The target was the methylated-DNA-[protein]-cysteine S-methyltransferase DNA binding domain-containing protein from a SAR202 cluster bacterium, possibly just one domain of it.

Target sequence: MINCANKLPNTFEKIYAVVSSIPLGLVMTYSQVALYSGVTNPRLVGNALFKLNENNRNIPWQRVVNSRGRISDRSQEQMKNQKNLLESEGVCFDENDRIDLDIYGV

Starting nanobody, numbered sequentially along the chain: EVQLVESGGGLVQAGGSLRLSCAASGSISSVKAVGWYRQAPGKQRVVVASINKRGQPGYSNSVKGRFTISRDNAKNTVYLQMNSLKPEDTAVYYCWLFVNIFDQYWGQGTQVTVSS

Here is the predicted structure of the unmutated complex.
């Protein structure tokens, strides 16, 4: 059954293009992704990234963080996975699990 | 506008080493990142290594432990030391400079060919 995957929202494809452009070793916030994608609601970014889990798209979703430089709340396994991916890319977290967005933000 | 000129490519046998250099026409000290991408024949350009303005490097999984990126801000130059080269490292290597999402600069590329 492929009717549901027949069309992807144009908005989601814009979000994926912006996220794909985040360089290795750098991050964007949800608000930055929304801004560069031309969307007004950062929650739509979260929805698009959630959709990636269903579609196996190889998009660097790990490079999207919240405005405080933290990984968004989710399961402990998912948060640990995102942190490990970012650390493997050279992103450092401080003692409060924050990323310095002046250094690592685009 | 910033111009980037790569050098140091060439033909090398597997297991060998090469050092790539990228000279920038302007200051690189304040840019968000500088780095190297490569493009093998028939494939998309992919990241190899990057280094941020604080000097912290990042590497793709395929080159970790073999390649080292560095920068010399006084000379506006970025380096890629490539050790333990494999035939799959054969590609055109592009220097890359990232100011922001709208201002990215690329060199013309230097060929690296690794033979057995």
């Amino acid at each position: 059954m492929i009717n549901c995957a027949n069309k992807l929202p144009n908005t989601f494809e814009k979000i994926y293009a912006v996220v794909s452009s985040i360089p290795l070793g750098l991050v964007m916030t949800y608000s930055q992704v929304a801004l560069y994608s031309g969307v007004t609601n950062p929650r739509l970014v979260g929805n698009a990234l959630f959709k990636l889990n269903e579609n196996n798209r190889n998009i660097p979703w790990q490079r999207v963080v919240n405005s405080r430089g933290r990984i968004s709340d989710r399961s402990q396994e998912q948060m640990k996975n995102q942190k490990n991916l970012l650390e493997s890319e050279g992103v450092c977290f401080d003692e409060n699990d924050r990323i310095d967005l002046d250094i690592y933000g685009v | 506008e910033v111009q980037l000129v790569e050098s140091g490519g060439g033909l090398v046998q597997a297991g060998g080493s090469l050092r790539l250099s990228c000279a920038a026409s302007g200051s690189i000290s304040s840019v968000k990142a500088v780095g190297w991408y490569r493009q093998a024949p028939g494939k998309q350009r992919v990241v190899v290594a990057s280094i941020n303005k604080r000097g912290q490097p990042g590497y793709s999984n395929s080159v970790k432990g073999r390649f080292t990126i560095s920068r010399d801000n006084a000379k506006n130059t970025v380096y890629l030391q490539m050790n333990s080269l494999k035939p799959e490292d054969t590609a055109v290597y592009y220097c890359w400079l990232f100011v922001n999402i709208f201002d990215q600069y690329w060199g013309q590329g230097t060929q690296v060919t690794v033979s057995s």

The structures and all effects on binding described here are a model's computed estimates, presumably reasonable but not measured.

The first variant, K32G in the binder's CDR1, made the modelled interaction much weaker. K32 had hydrogen bonded to the backbone of target D102 and G105, and with glycine there the model could not place the binder reliably. Glycine has no side chain to reach the target and also loosens a loop, and either could have mattered.

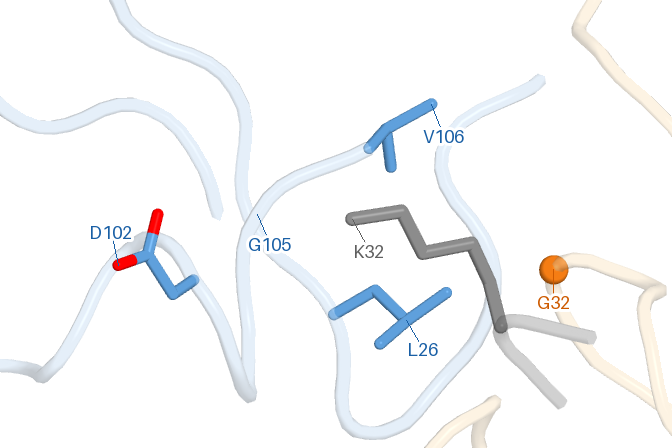
K32G near target L26, D102, G105 and V106, with the old side chain gray, the new one orange and the target's residues blue. Each close-up shows one of several predicted models, with close polar atoms joined by dashes; only those that persist from model to model count as bonds in the text.

With R54Y+F98L, predicted affinity was far lower than for the starting design. R54 in CDR2 had rested against target I103, while F98 in CDR3 covered a hydrophobic patch formed by target P23, L26 and V106. No dependable binding mode emerged, and the two swaps could not be told apart from this variant alone.

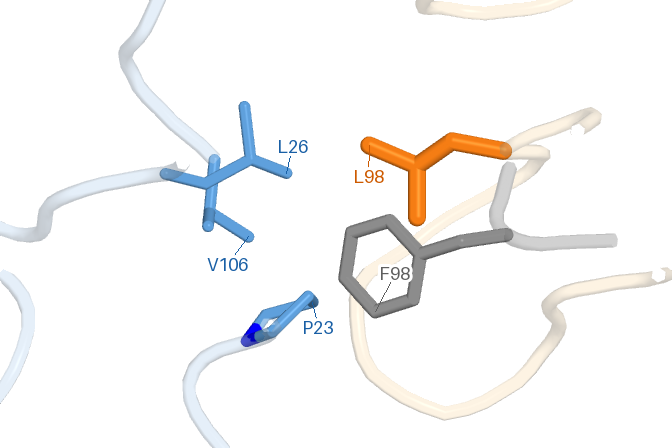
F98L beside target P23, L26 and V106.

G58R+W96M came out far behind in the prediction. G58 in CDR2 had only grazed target L24 and E89, and W96 in CDR3 had lain against target P23. The variant put bulk where there had been none and took away a broad aromatic face. Either might explain why its placement became uncertain.

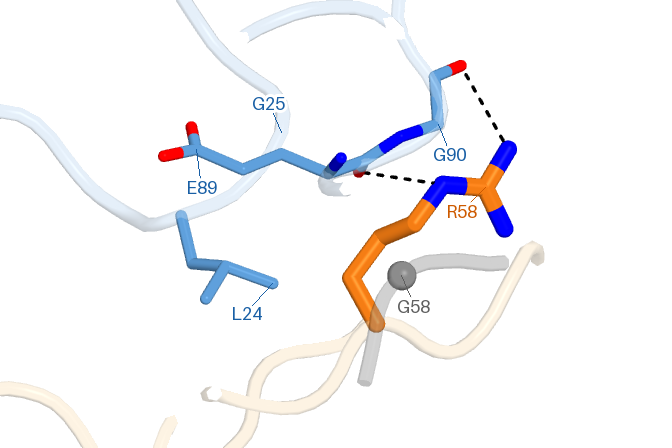
G58R with target L24, G25, E89 and G90.

I101P, in CDR3, raised predicted affinity and became the running best. Proline kept the isoleucine's contacts with target M28 and Y36. Around it, binder N100 now met Y36, A33 met P23 and K32 lay against V106, although K32 gave up both backbone hydrogen bonds and F98 lost L26. Proline offers a nonpolar ring while restricting the backbone, so it may have held CDR3 in a shape that suited this surface.

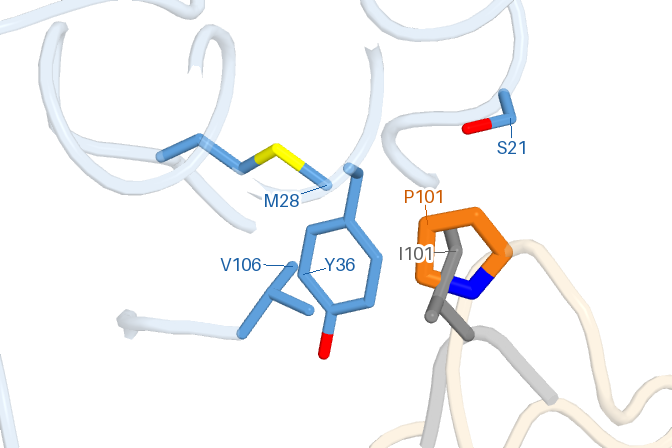
I101P among target S21, M28, Y36 and V106.

The modelled interaction got weaker with K32I. The lysine had packed against target V106, whereas isoleucine only brushed V106 and L26. A new contact between binder F98 and target S21 did not make up the difference. Taken with the glycine result, this suggested that position 32 needed lysine's reach, or perhaps its charge near the end of the target chain.

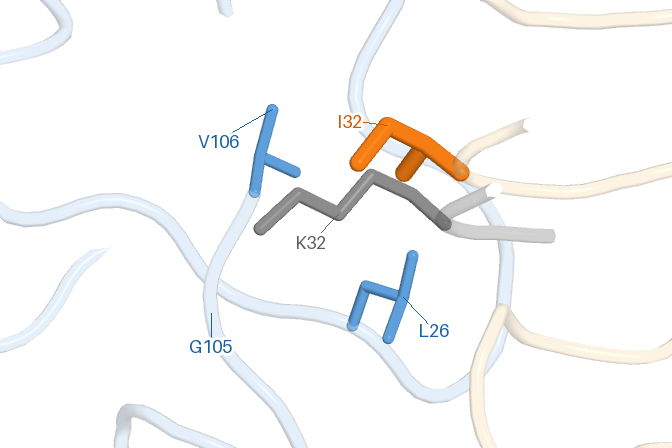
K32I next to target L26, G105 and V106.

P57E+G58P, two neighbouring swaps in CDR2, fell behind the running best in the prediction. P57 had been in marginal contact with target E89 and G90, and the glutamate found no lasting partner. P58 pressed against target L24 and F98 picked up S21, but binder S50 lost its hydrogen bond to the L24 backbone. Moving the proline may have distorted the strand, or the new acid may have been unwelcome near E89.

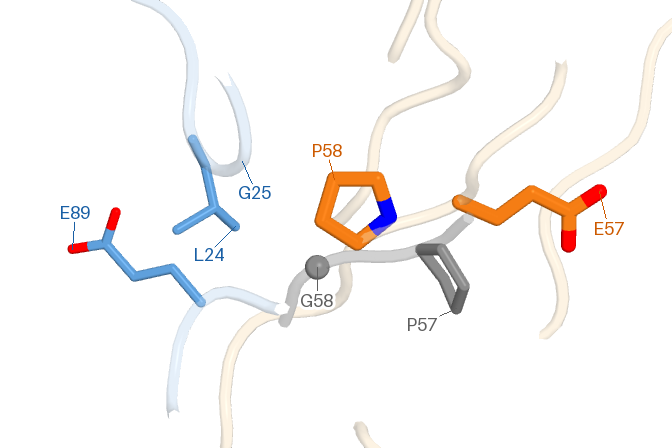
P57E+G58P facing target L24, G25 and E89.

F98L on its own sharply lowered predicted affinity. The phenylalanine had spanned target P23 and V106, and with leucine the model had no convincing way to dock the binder. Leucine is similarly hydrophobic, so the size and flat face of the ring were probably what counted. This swap could have accounted for the earlier R54Y+F98L result by itself.

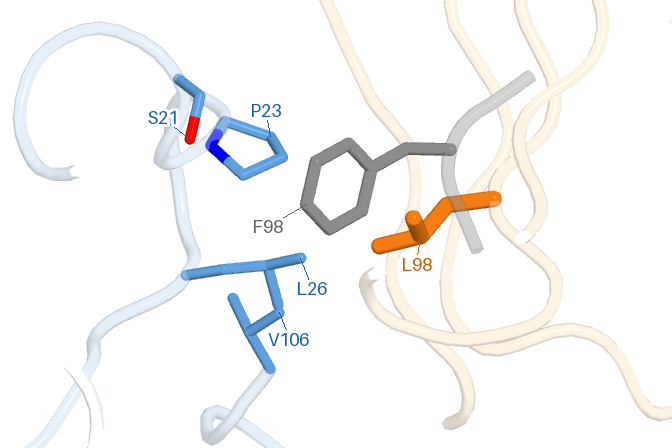
F98L with target S21, P23, L26 and V106.

For F98M+F102L, the modelled interaction was much weaker. The variant removed two CDR3 rings, one from target P23 and V106 and the other from target Y36, and the complex could no longer be predicted with confidence. That fitted a need for an aromatic residue at 98, but left the separate importance of F102 open.

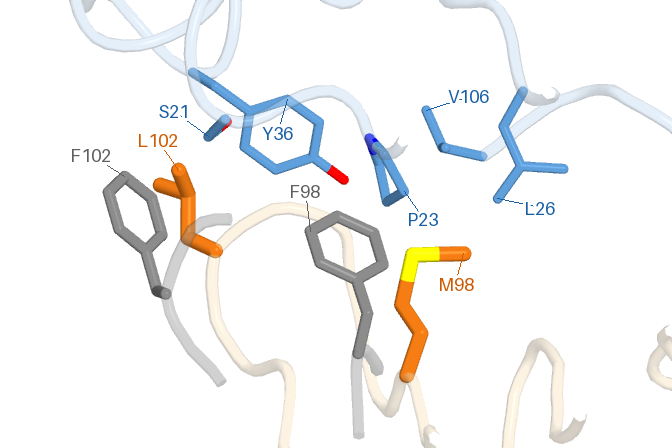
F98M+F102L against target S21, P23, L26, Y36 and V106.

G58K+F98L ended up far behind in the prediction, with no trustworthy placement. Lysine replaced the glycine at the edge of target L24 and E89, where its charge might in principle have complemented the glutamate. Since losing the F98 ring from P23 and V106 was already so costly, little could be learned about the lysine.

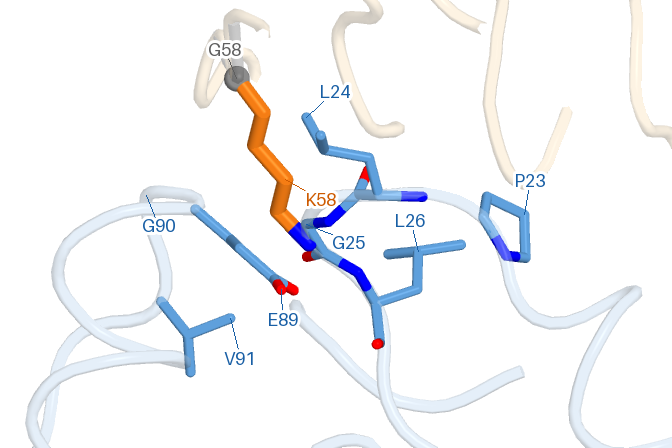
G58K laid onto the earlier design's pose, near target L24, G25, E89 and G90.

R54Y alone strengthened the modelled interaction and joined I101P in the running best. Tyrosine packed against target I103 as arginine had, and binder F98 gained a contact with target S21. A rigid ring probably made a better cover for the isoleucine than a flexible, charged chain. The benefit of this swap had been invisible when it was paired with F98L.

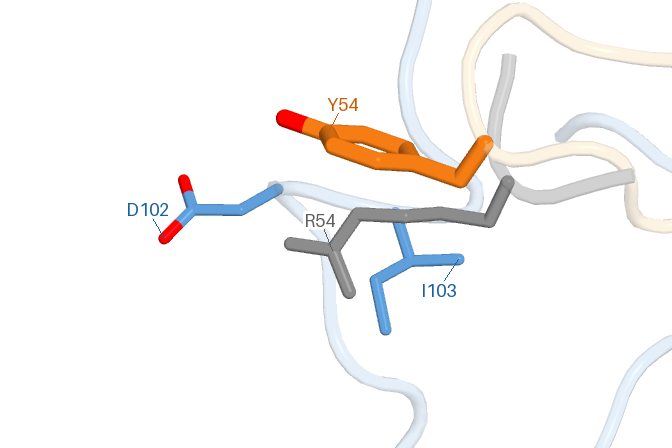
R54Y beside target D102 and I103.

Predicted affinity dropped steeply with S50G. This CDR2 serine had hydrogen bonded to the backbone of target L24, and glycine made no persistent contact. A small hydroxyl can satisfy a backbone polar group where two surfaces come close, and that seemed to be an important anchor on this target loop.

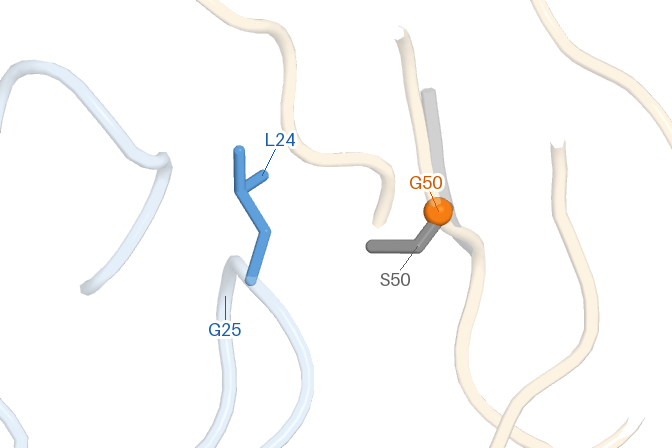
S50G next to target L24 and G25.

W96L left the modelled interaction much weaker. Tryptophan had packed on target P23, but leucine did not stay in touch with the target. Proline rings sit well against aromatic faces, and the smaller aliphatic side chain presumably could not fill the same space. The earlier variant carrying W96M agreed with that reading.

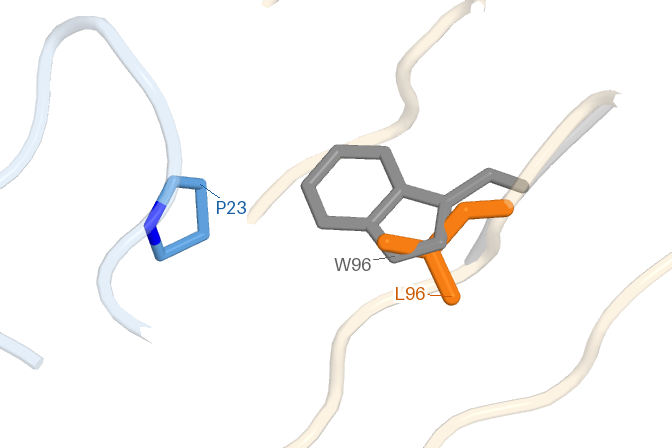
W96L opposite target P23.

S50R came out well behind in the prediction, by a large margin. The hydrogen bond to the target L24 backbone disappeared, arginine found no stable replacement, and the binder shifted on the target. With both glycine and arginine faring so poorly, the position appeared to need a side chain that was both small and able to hydrogen bond.

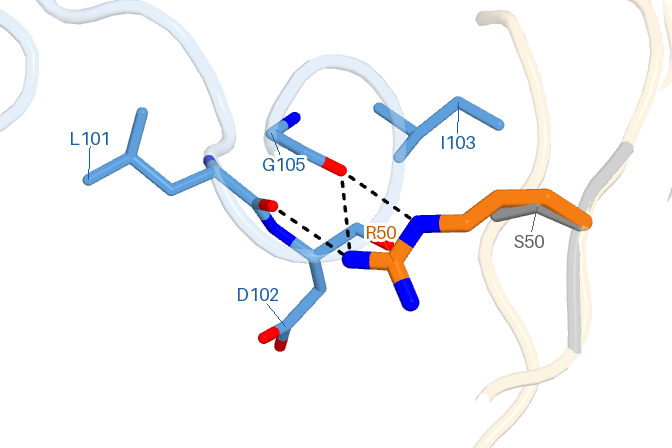
S50R, with the old binder laid onto the new pose, near target L101, D102, I103 and G105.

A33Q+Y54T gave a far lower predicted affinity. A33 in CDR1 had sat against target P23 and Y54 against target I103, and the variant had no well-defined binding mode. Glutamine may have crowded P23, or threonine may have left I103 poorly covered, but the pair did not show which.

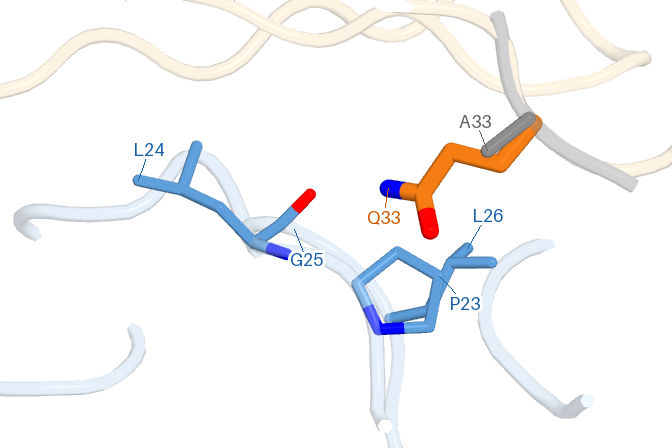
A33Q laid onto the earlier design's pose, by target P23, L24, G25 and L26.

With Y54I, the modelled interaction became weaker. Isoleucine still packed on target I103, and binder K32 and K53 regained hydrogen bonds to the backbone of target G105 and D102, respectively. However, A33 lost P23 and F98 lost S21. Hydrophobicity alone was apparently not enough at 54, and a ring may have helped seat the rest of the binder.

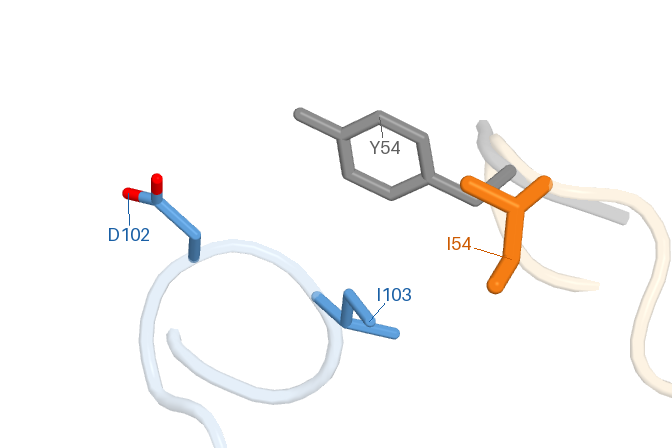
Y54I beside target D102 and I103.

Y54S+F98L trailed the running best by a long way in the prediction. It took one ring off target I103 and another off target S21, P23 and V106, and the docking became unreliable. F98L had done as much by itself, so the serine's own effect was unresolved.

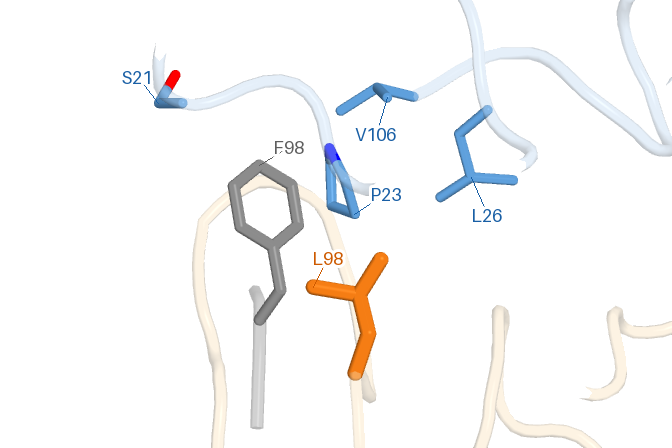
F98L over target S21, P23, L26 and V106.

P101D made predicted affinity much lower. Proline had nestled against target M28 and Y36, and with aspartate the model settled on no credible complex. Both isoleucine and proline had been accommodated here, so the likely problem was a charge against a largely nonpolar patch, perhaps compounded by a looser CDR3.

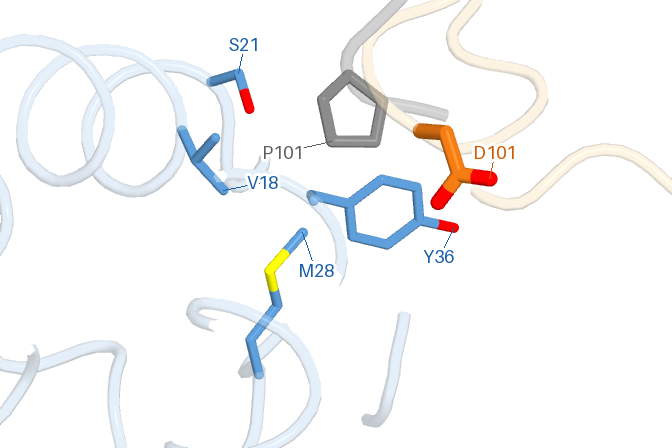
P101D laid onto the earlier design's pose, among target V18, S21, M28 and Y36.

G58Q greatly weakened the modelled interaction. Where glycine had hardly reached target L24 and E89, glutamine packed against L24, G25 and G90, and binder Y54 gained a hydrogen bond to the target D102 backbone. These added contacts did not explain the loss. One possibility was that a long polar side chain fitted this narrow space only under strain.

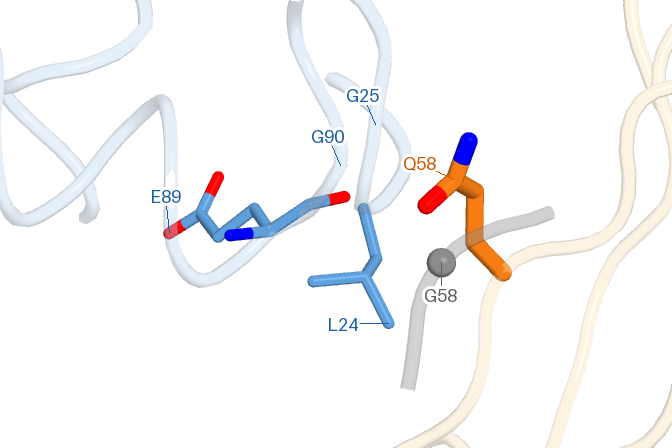
G58Q with target L24, G25, E89 and G90.

Y54H+G58A came out ahead in the prediction and became the running best. Histidine kept the packing on target I103 and added a hydrogen bond to the D102 backbone, while alanine turned glycine's glancing contact with target L24 into real packing. A compact polar ring and a single methyl group both looked suited to their sites, but neither was tested alone, so the gain belonged to the pair.

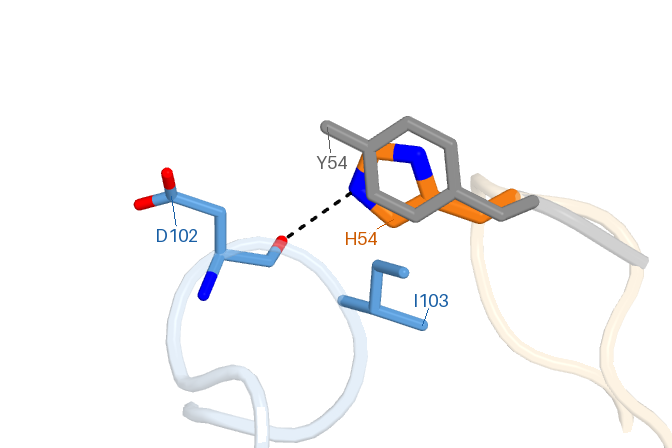
Y54H beside target D102 and I103.

That variant was the best overall. It differed from the starting nanobody by R54H+G58A+I101P, its predicted affinity was far higher, and its interface was modelled with confidence.

Final sequence: EVQLVESGGGLVQAGGSLRLSCAASGSISSVKAVGWYRQAPGKQRVVVASINKHGQPAYSNSVKGRFTISRDNAKNTVYLQMNSLKPEDTAVYYCWLFVNPFDQYWGQGTQVTVSS

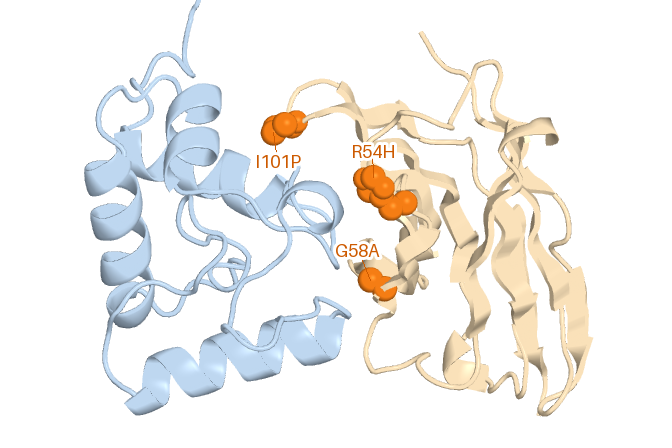
The final complex, with the target pale blue, the binder pale orange and the side chains that differ from the start as orange spheres.

The predictions favored a binder that gripped the target's P23 to L26 loop with large aromatic side chains and small, close-fitting ones. Binder W96 and F98 lay against P23, with F98 extending to S21 and V106, and leucine was a poor substitute for either. A33 also met P23, S50 hydrogen bonded to the L24 backbone, and A58 and framework V47 packed on L24 itself.

On the target's M28 and Y36 patch, the model preferred a nonpolar residue at binder position 101, proline over isoleucine, flanked by N100 and F102. At target D102 and I103 it preferred a ring at binder position 54, either tyrosine or, together with A58, histidine. Lysine was the best residue tried at binder position 32, finally both packing on target V106 and bonding to its backbone. Binder N52, Q56 and K64 completed the interface at target L26 and I103, Y104 and S88, respectively, but were never varied.

The predictions argued against giving up the rings at 96 or 98, removing or greatly enlarging the serine at 50, shortening K32, putting an acid at 101, or placing a long side chain at 58. Extra contacts and hydrogen bonds did not by themselves mean higher predicted affinity, and the favored swaps were those that left the grip on P23 and L24 intact.